# Fitting a Helical Minibinder to an EthD Domain

Let's begin with the surface our binder covered: a helical face of an EthD domain-containing protein from Alphaproteobacteria. It offered a patch of methionine, leucine, alanine and aromatic side chains, interspersed with acidic and basic ones. Against it lay the two helices of a 63-residue minibinder.

The target sequence: MYKVLHFLKRKPHLTHEQFRDHFERSHAPMALKFCGHLFSEYRRNYVNMVYTGGDSRQEDSGYGMREWEWDLISEWILPNEEALQEIYRIMQEPDKDALFWADEDRFIDRRATVTVPCEVRDLGTAFNPRGTVFETPSGEPSWD

The starting binder: MRSPEELEKYMEELEKLQVAVYKAKKKAEKNGDKELAEKVEKLDDKLWDEYIEAFEEDRKNRR

Structure prediction before any mutation:
Amino acid sequence: MYKVLHFLKRKPHLTHEQFRDHFERSHAPMALKFCGHLFSEYRRNYVNMVYTGGDSRQEDSGYGMREWEWDLISEWILPNEEALQEIYRIMQEPDKDALFWADEDRFIDRRATVTVPCEVRDLGTAFNPRGTVFETPSGEPSWD
Amino acid sequence: MRSPEELEKYMEELEKLQVAVYKAKKKAEKNGDKELAEKVEKLDDKLWDEYIEAFEEDRKNRR
């Protein structure tokens, strides 16, 4: 599994809602048109609220609620490295590159875009303590 | 209502126009030609509206 996150900020003249509508009606469908066969999943997480600090129940935890600078955390979830390489190849074709620039220039503050390739760790949500077959050849659990 | 094939061909032609209009917009802005930049911006808006409508028609037809 390969994952890439994009942190995206709207242009100053847009509302969060206008940014979301443009992304969902134009940008995401266009990305899926060209690259949809390469995604395992393509998720758009629109940021509603951020909280800072630790625990709201503890006075000095630094807990708070604040405005955050990104409107969207986008996720590319890919089956393998070849899918990622193919996305980059498609996006670098001159006509595709120009088209994505043209769309993004309408609503994204590209100077604020952050791209985050991820090394993913996943234990699942159903850890099986009674009948586990989650073993290594040595009989010990392994992360590797 | 257009077939998926007709919509795809239409969208491919819109993409060519979207790229050309984007380049014209950037050139007009670089030259400081505000009147031309505004006219090109209106054309750009229409092209992207048509592109969005084509996506929405295709999605509706595939249900």

Every structure and binding outcome you will meet here was a computational estimate, and none was measured. Each candidate was made by mutating the template, meaning the best design up to that point.

## 1. M11Y, E15D and F55L

In the starting binder, M11, E15 and F55 all met target K33, with E15 forming a salt bridge. E15 also lay against target F34 and L99, and F55 against target P29 and M30. Mutating them together was predicted to diminish binding sharply. No reliable pose emerged, so disruption around K33 was only a plausible explanation.

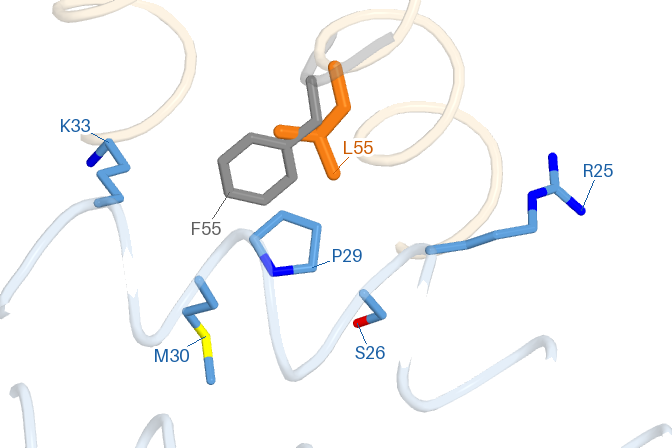
F55L, laid onto the template's pose, with the old side chain in gray, the new one in orange and target residues including P29, M30 and K33 in blue. Only one of the repeated predictions is pictured each time, with dashes for its possible hydrogen bonds; some don't hold up in repeat predictions, and the text doesn't count them.

## 2. Y22F, D44N and W48F

Binder Y22 rested on target W101, A102 and D105, hydrogen bonding to the last, while D44 paired with target R106. W48 spanned target M30, L99, A102, D103 and R106. The calculation strongly disfavored this candidate and could not place it with confidence. Each mutation looked conservative, but their costs may have accumulated.

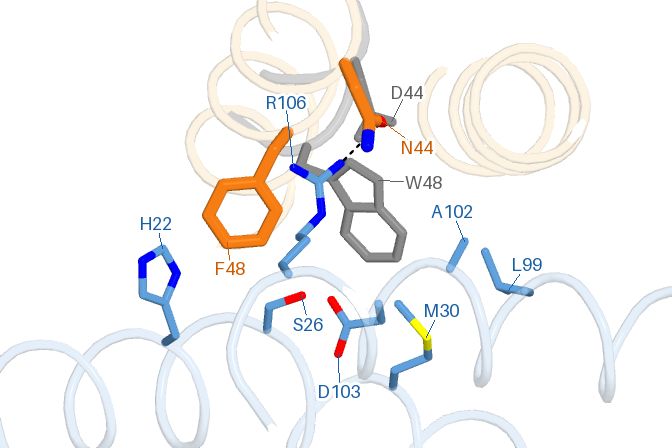
W48F and D44N near target M30, A102, D103 and R106.

## 3. K26E and F55Y

Here binder K26, which formed a salt bridge with target D105, had its charge reversed, and the F55 ring over target P29, M30 and K33 gained a hydroxyl. Predicted affinity was much lower, and the pose was uncertain. Repulsion between the new glutamate and D105 was a reasonable suspect, although the tyrosine could also have contributed.

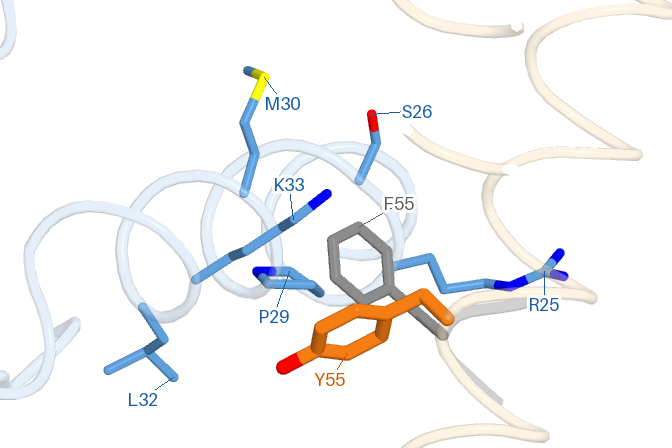
F55Y beside target P29, M30 and K33.

## 4. E15N, W48Y and E56Y

Binder E15 and E56 made salt bridges to target K33 and R25, respectively, and W48 reached from target M30 to R106. Their replacement was predicted to destabilize the complex. There was no dependable structure to inspect, but removing both acids may have left those basic residues without partners.

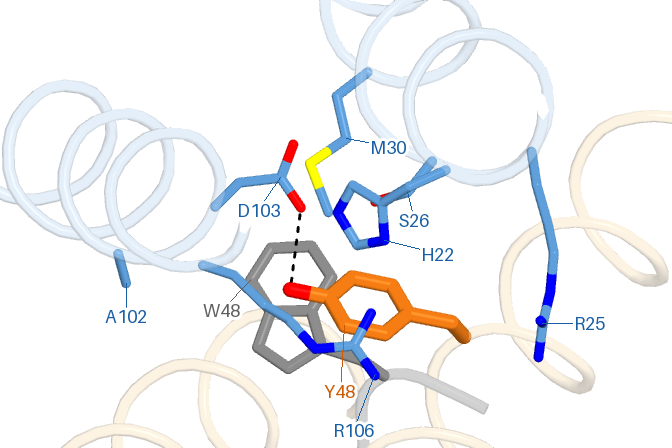
W48Y among target S26, M30, D103 and R106.

## 5. V19A and W48Y

This candidate shortened binder V19, which sat on target A98 and L99, and shrank W48, another neighbor of L99. The pair was predicted to be severely damaging. The binder's placement was unresolved, so contacts could not tell us why.

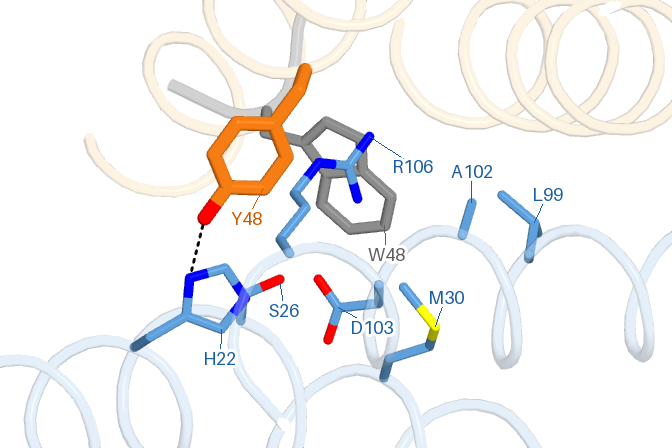
W48Y with target M30, L99, A102 and R106.

## 6. E15R, Y22G and K26R

Along the binder's first helix, E15 paired with target K33, Y22 covered target W101 and A102, and K26 paired with target D105. These mutations were predicted to destabilize the complex greatly, and no convincing pose was found. Chemistry suggested two liabilities: arginine brought positive charge toward K33, and glycine removed a ring while probably loosening the helix.

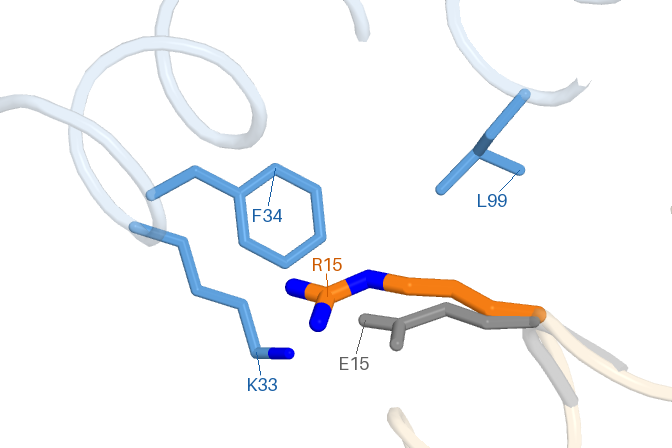
E15R, laid onto the template's pose, near target K33, F34 and L99.

## 7. E15R, D45M and E56I

The binder's acidic E15, D45 and E56 formed salt bridges with target K33, R106 and R25, in that order. With all of them replaced, predicted affinity was far lower. The geometry was uncertain, but a poorer charge match seemed likely. The starting design remained our template.

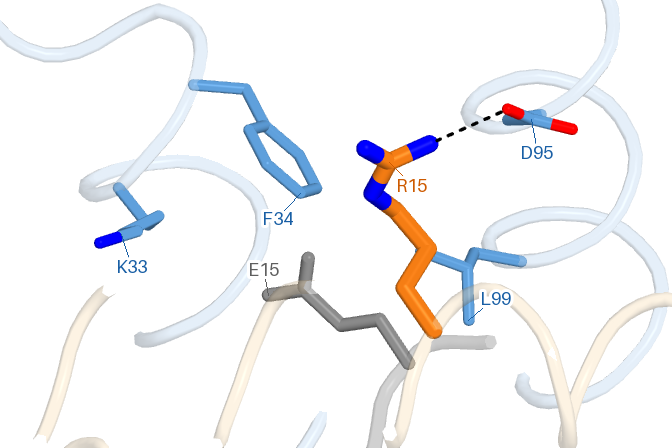
E15R alongside target K33, F34, D95 and L99.

## 8. Y22F, W48F and F55H

Now consider the binder's rings: Y22 on target W101, A102 and D105, W48 between target M30 and R106, and F55 on target P29, M30 and K33. These exchanges were predicted to be tolerated, leaving the template unchanged.

F22 kept the packing without the hydrogen bond, F48 met target H22, S26 and R106, and H55 held only P29. Elsewhere, binder Q18 and K25 gained polar contacts with target R106 and D105, perhaps offsetting losses that included binder D45's salt bridge.

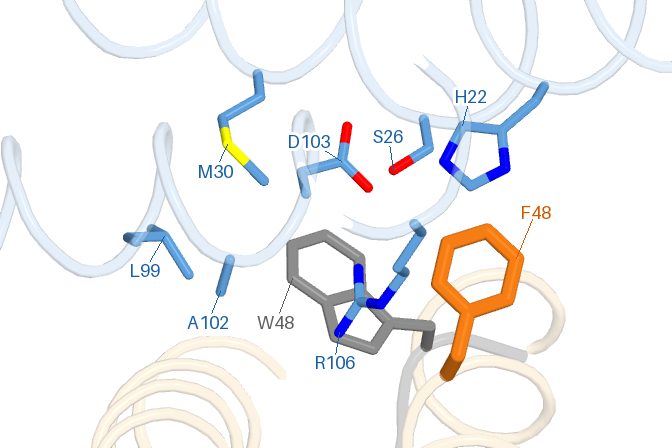
W48F surrounded by target H22, S26, M30 and R106.

## 9. Y22F and K26R

Both binder residues engaged target D105, Y22 through a hydrogen bond and K26 through a salt bridge. Predicted affinity was essentially unchanged, and the mutations were not carried forward. F22 still lay on target W101, A102 and D105, whereas R26 merely grazed W101. Apparently those polar links were dispensable in this setting.

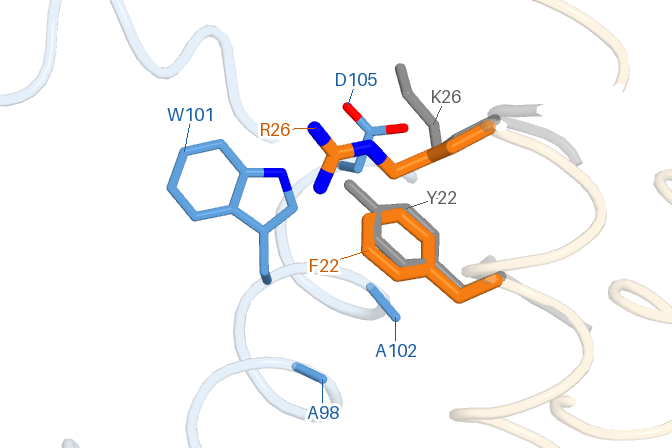
Y22F and K26R facing target W101, A102 and D105.

## 10. E12K, D44N and R59M

Binder E12 and R59 only brushed target K33 and P29, respectively, while D44 formed a salt bridge with target R106. The combination was disfavored by the calculation. K12 and M59 found no lasting partners, N44 scarcely reached R106, and binder Y22 lost its hydrogen bond. Less negative charge near K33 and R106 may have been responsible.

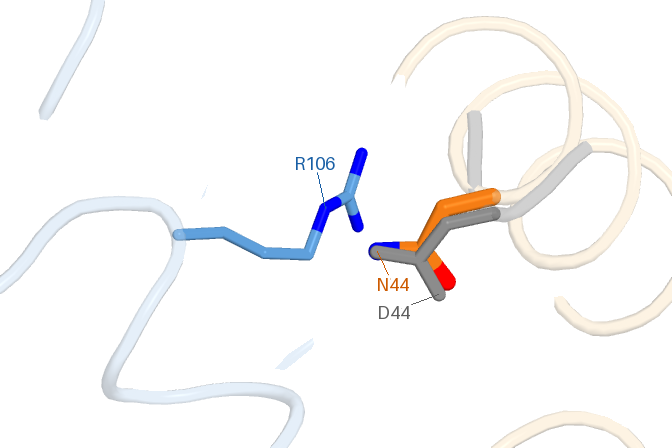
D44N next to target R106.

## 11. V19I, Y22F and F55H

Binder V19, on target A98 and L99, grew by a carbon. Y22 gave up the hydroxyl that bonded to target D105, and F55, over target P29, M30 and K33, became histidine. This set was predicted to boost binding, and it became the template.

I19 extended its packing to target D95, F22 kept the ring contacts, and H55 retained P29 and K33. Binder K25 also paired with D105. Fuller packing by isoleucine may have helped, though that mutation was never tested alone.

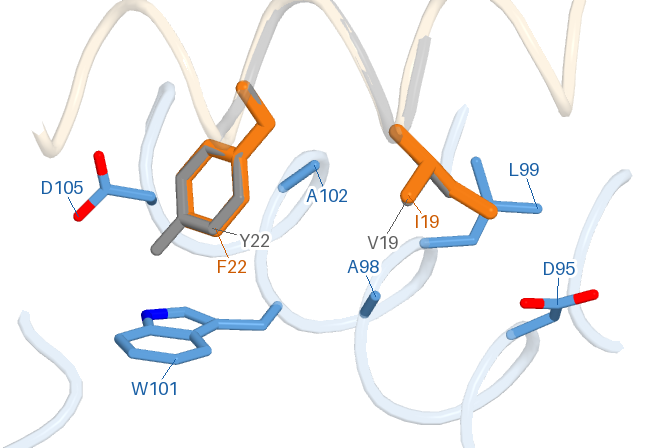
Y22F and V19I against target D95, A98, L99, W101 and D105.

## 12. F22L and E56Y

In the new template, F22 covered target W101, A102 and D105, and E56 paired with target R25. Replacing both was predicted to diminish binding greatly. No trustworthy pose resulted, but leucine may have been a poor substitute for a flat ring, and tyrosine lacked the charge for a salt bridge.

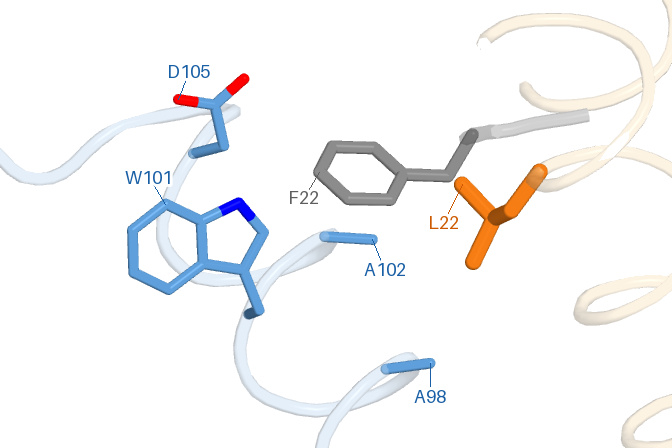
F22L near target A98, W101, A102 and D105.

## 13. M11L and E56D

Binder M11 now made only glancing contact with target K33, while E56 held target R25. These mutations were predicted to be tolerated without a clear gain, so the template stood. L11 remained peripheral, and D56 kept the salt bridge, suggesting that a shorter acid could serve. Binder E53 also engaged R25, while H55 slipped off K33.

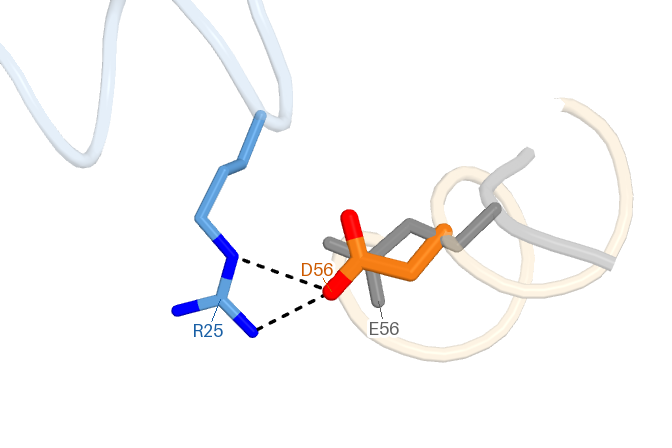
E56D opposite target R25.

## 14. E15Q, F22I and D44Y

Binder E15 paired with target K33 and touched L99, F22 lay across target W101, A102 and D105, and D44 was only just in reach of target R106. The calculation heavily disfavored this candidate, leaving its pose in doubt. Lost charge and lost aromatic packing were both possible causes.

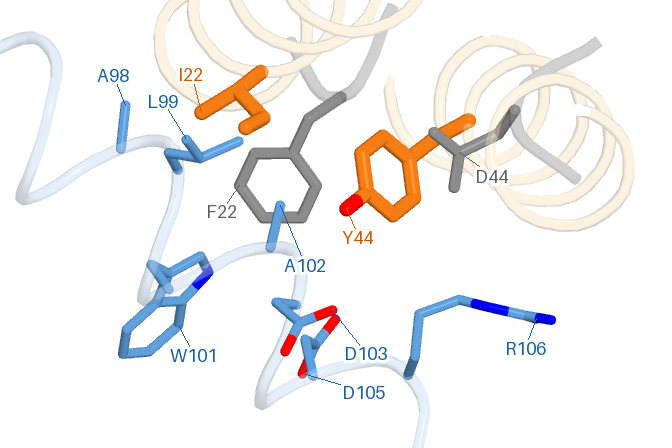
F22I and D44Y with target W101, A102, D105 and R106.

## 15. Q18I and W48F

Binder Q18 and W48 both leaned on target L99, with W48 also reaching target M30, A102, D103 and R106. This pair was predicted to be advantageous and was carried into the template.

I18 stayed on L99, while F48 kept only A102, D103 and R106. Notice that the prediction improved even as the ring covered less. A nonpolar isoleucine plausibly suited L99 better than glutamine had, but the two contributions could not be separated.

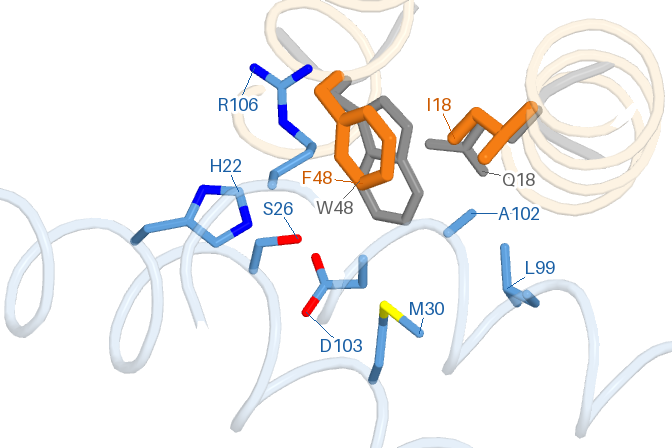
W48F and Q18I beside target L99, A102, D103 and R106.

## 16. I19V, F22E and F48W

Binder I19, on target D95, A98 and L99, reverted to valine, and F48, on target A102, D103 and R106, to tryptophan. F22, on target W101, A102 and D105, became an acid. Predicted affinity was lower.

V19 kept its neighbors and W48 regained its broad contacts, but E22 touched only A102. Binder K25, K26 and D44 all lost salt bridges. A carboxylate probably fitted poorly between a tryptophan and an aspartate.

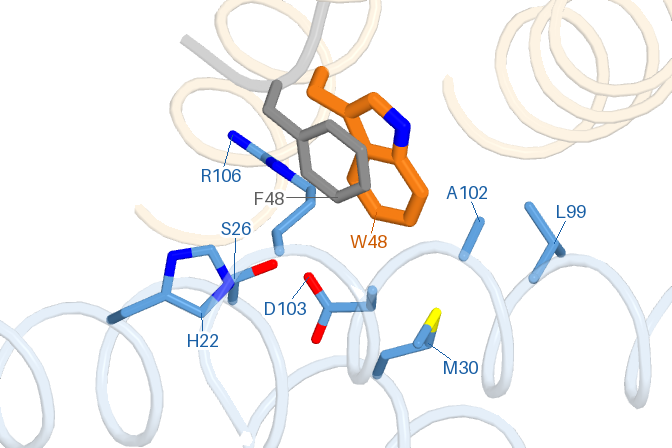
F48W among target M30, L99, A102, D103 and R106.

## 17. D44Y and I52N

In this template, D44 formed a salt bridge with target R106, and I52 nestled against target R25 and S26. The mutations were predicted to destabilize the complex.

Y44 lay against R106 and hydrogen bonded to the backbone of target A102, and N52 hydrogen bonded to S26, while binder Y51 lost target M30. New hydrogen bonds must compete with water, and these apparently did not repay the lost salt bridge and packing.

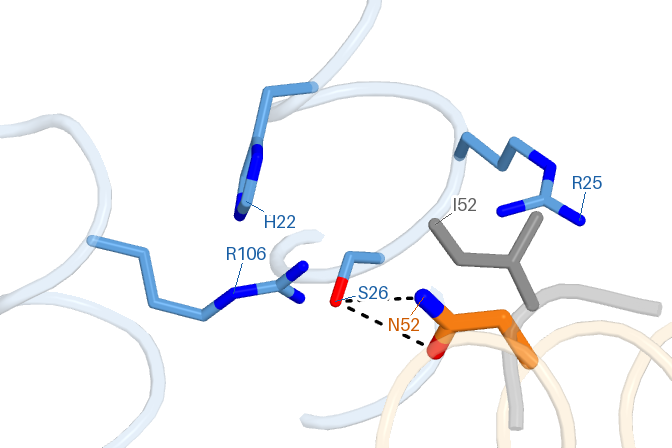
I52N near target H22, R25, S26 and R106.

## 18. F22M and I52V

Binder F22 contacted target W101, A102 and D105, and I52 contacted target R25 and S26. Making both smaller was predicted to be damaging. M22 traded D105 for target A98, V52 kept only R25, and binder K25 and D45 lost their salt bridges. The smaller side chains may have let the helices settle less favorably.

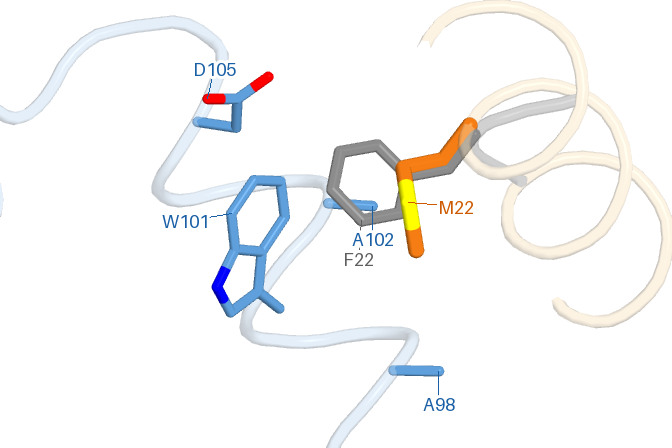
F22M against target A98, W101, A102 and D105.

## 19. M11L, E12D and F48R

Binder M11 and E12 both skimmed target K33, while F48 rested on target A102, D103 and R106. These mutations were predicted to stabilize the complex, giving a new template.

L11 stayed marginal, but D12 formed a salt bridge with K33. R48 paired with D103 and hydrogen bonded to the A102 backbone, although it also lay against the like-charged R106. Nearby binder acids, including a newly engaged E41, may have eased that repulsion. Better charge pairing was a likely explanation, with no single mutation isolated.

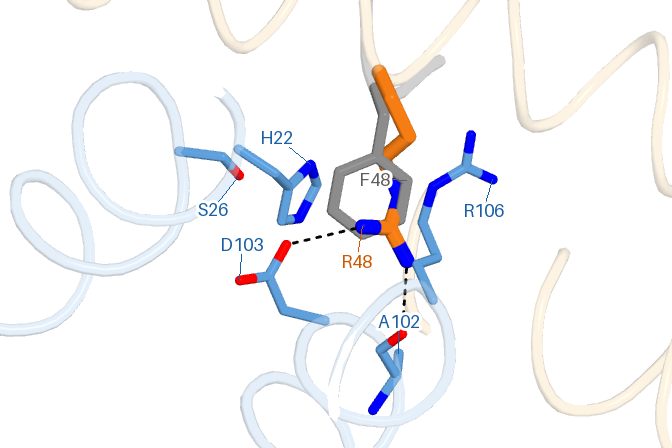
F48R with target A102, D103 and R106.

## What this target asked of a binder

Candidate 19 was the best overall, with predicted affinity far higher than the starting design's and a confidently modelled interface. It carried M11L, E12D, Q18I, V19I, Y22F, W48R and F55H.

Its sequence: MRSPEELEKYLDELEKLIIAVFKAKKKAEKNGDKELAEKVEKLDDKLRDEYIEAHEEDRKNRR

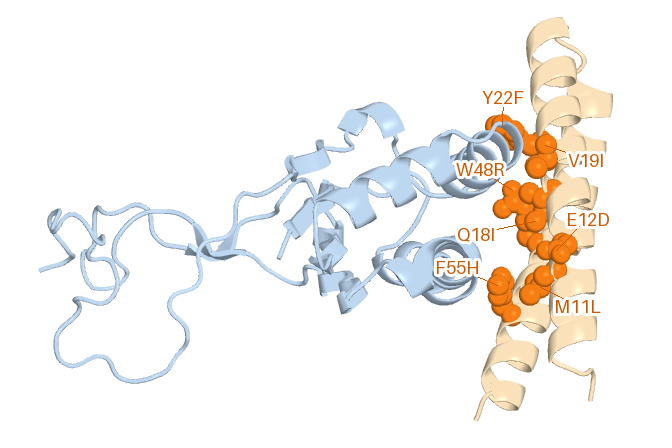
The final complex, with the target in pale blue, the binder in pale orange and side chains that differ from the start as orange spheres.

So what should you take away? Because mutations always came in groups, the lessons were inferences. On the binder's first helix, the predictions favored nonpolar side chains at 18 and 19 against target L99, and an aromatic ring at 22 over target W101 and A102. On the second helix, they favored keeping Y51 on target M30 and I52 on target R25 and S26, with histidine acceptable at 55. Position 48 could be aromatic, but the best design used arginine there to reach target D103.

Around that packing, the predictions favored complementary charges: binder acids at 12 and 15 for target K33, at 41, 44 and 45 for target R106, and at 56 for target R25, with lysine at 26 near target D105. The things to avoid, judging by the disfavored candidates, were removing the ring at binder position 22, shrinking I52, placing an acid beside target D105, and giving up the acids at binder positions 15, 44, 45 and 56.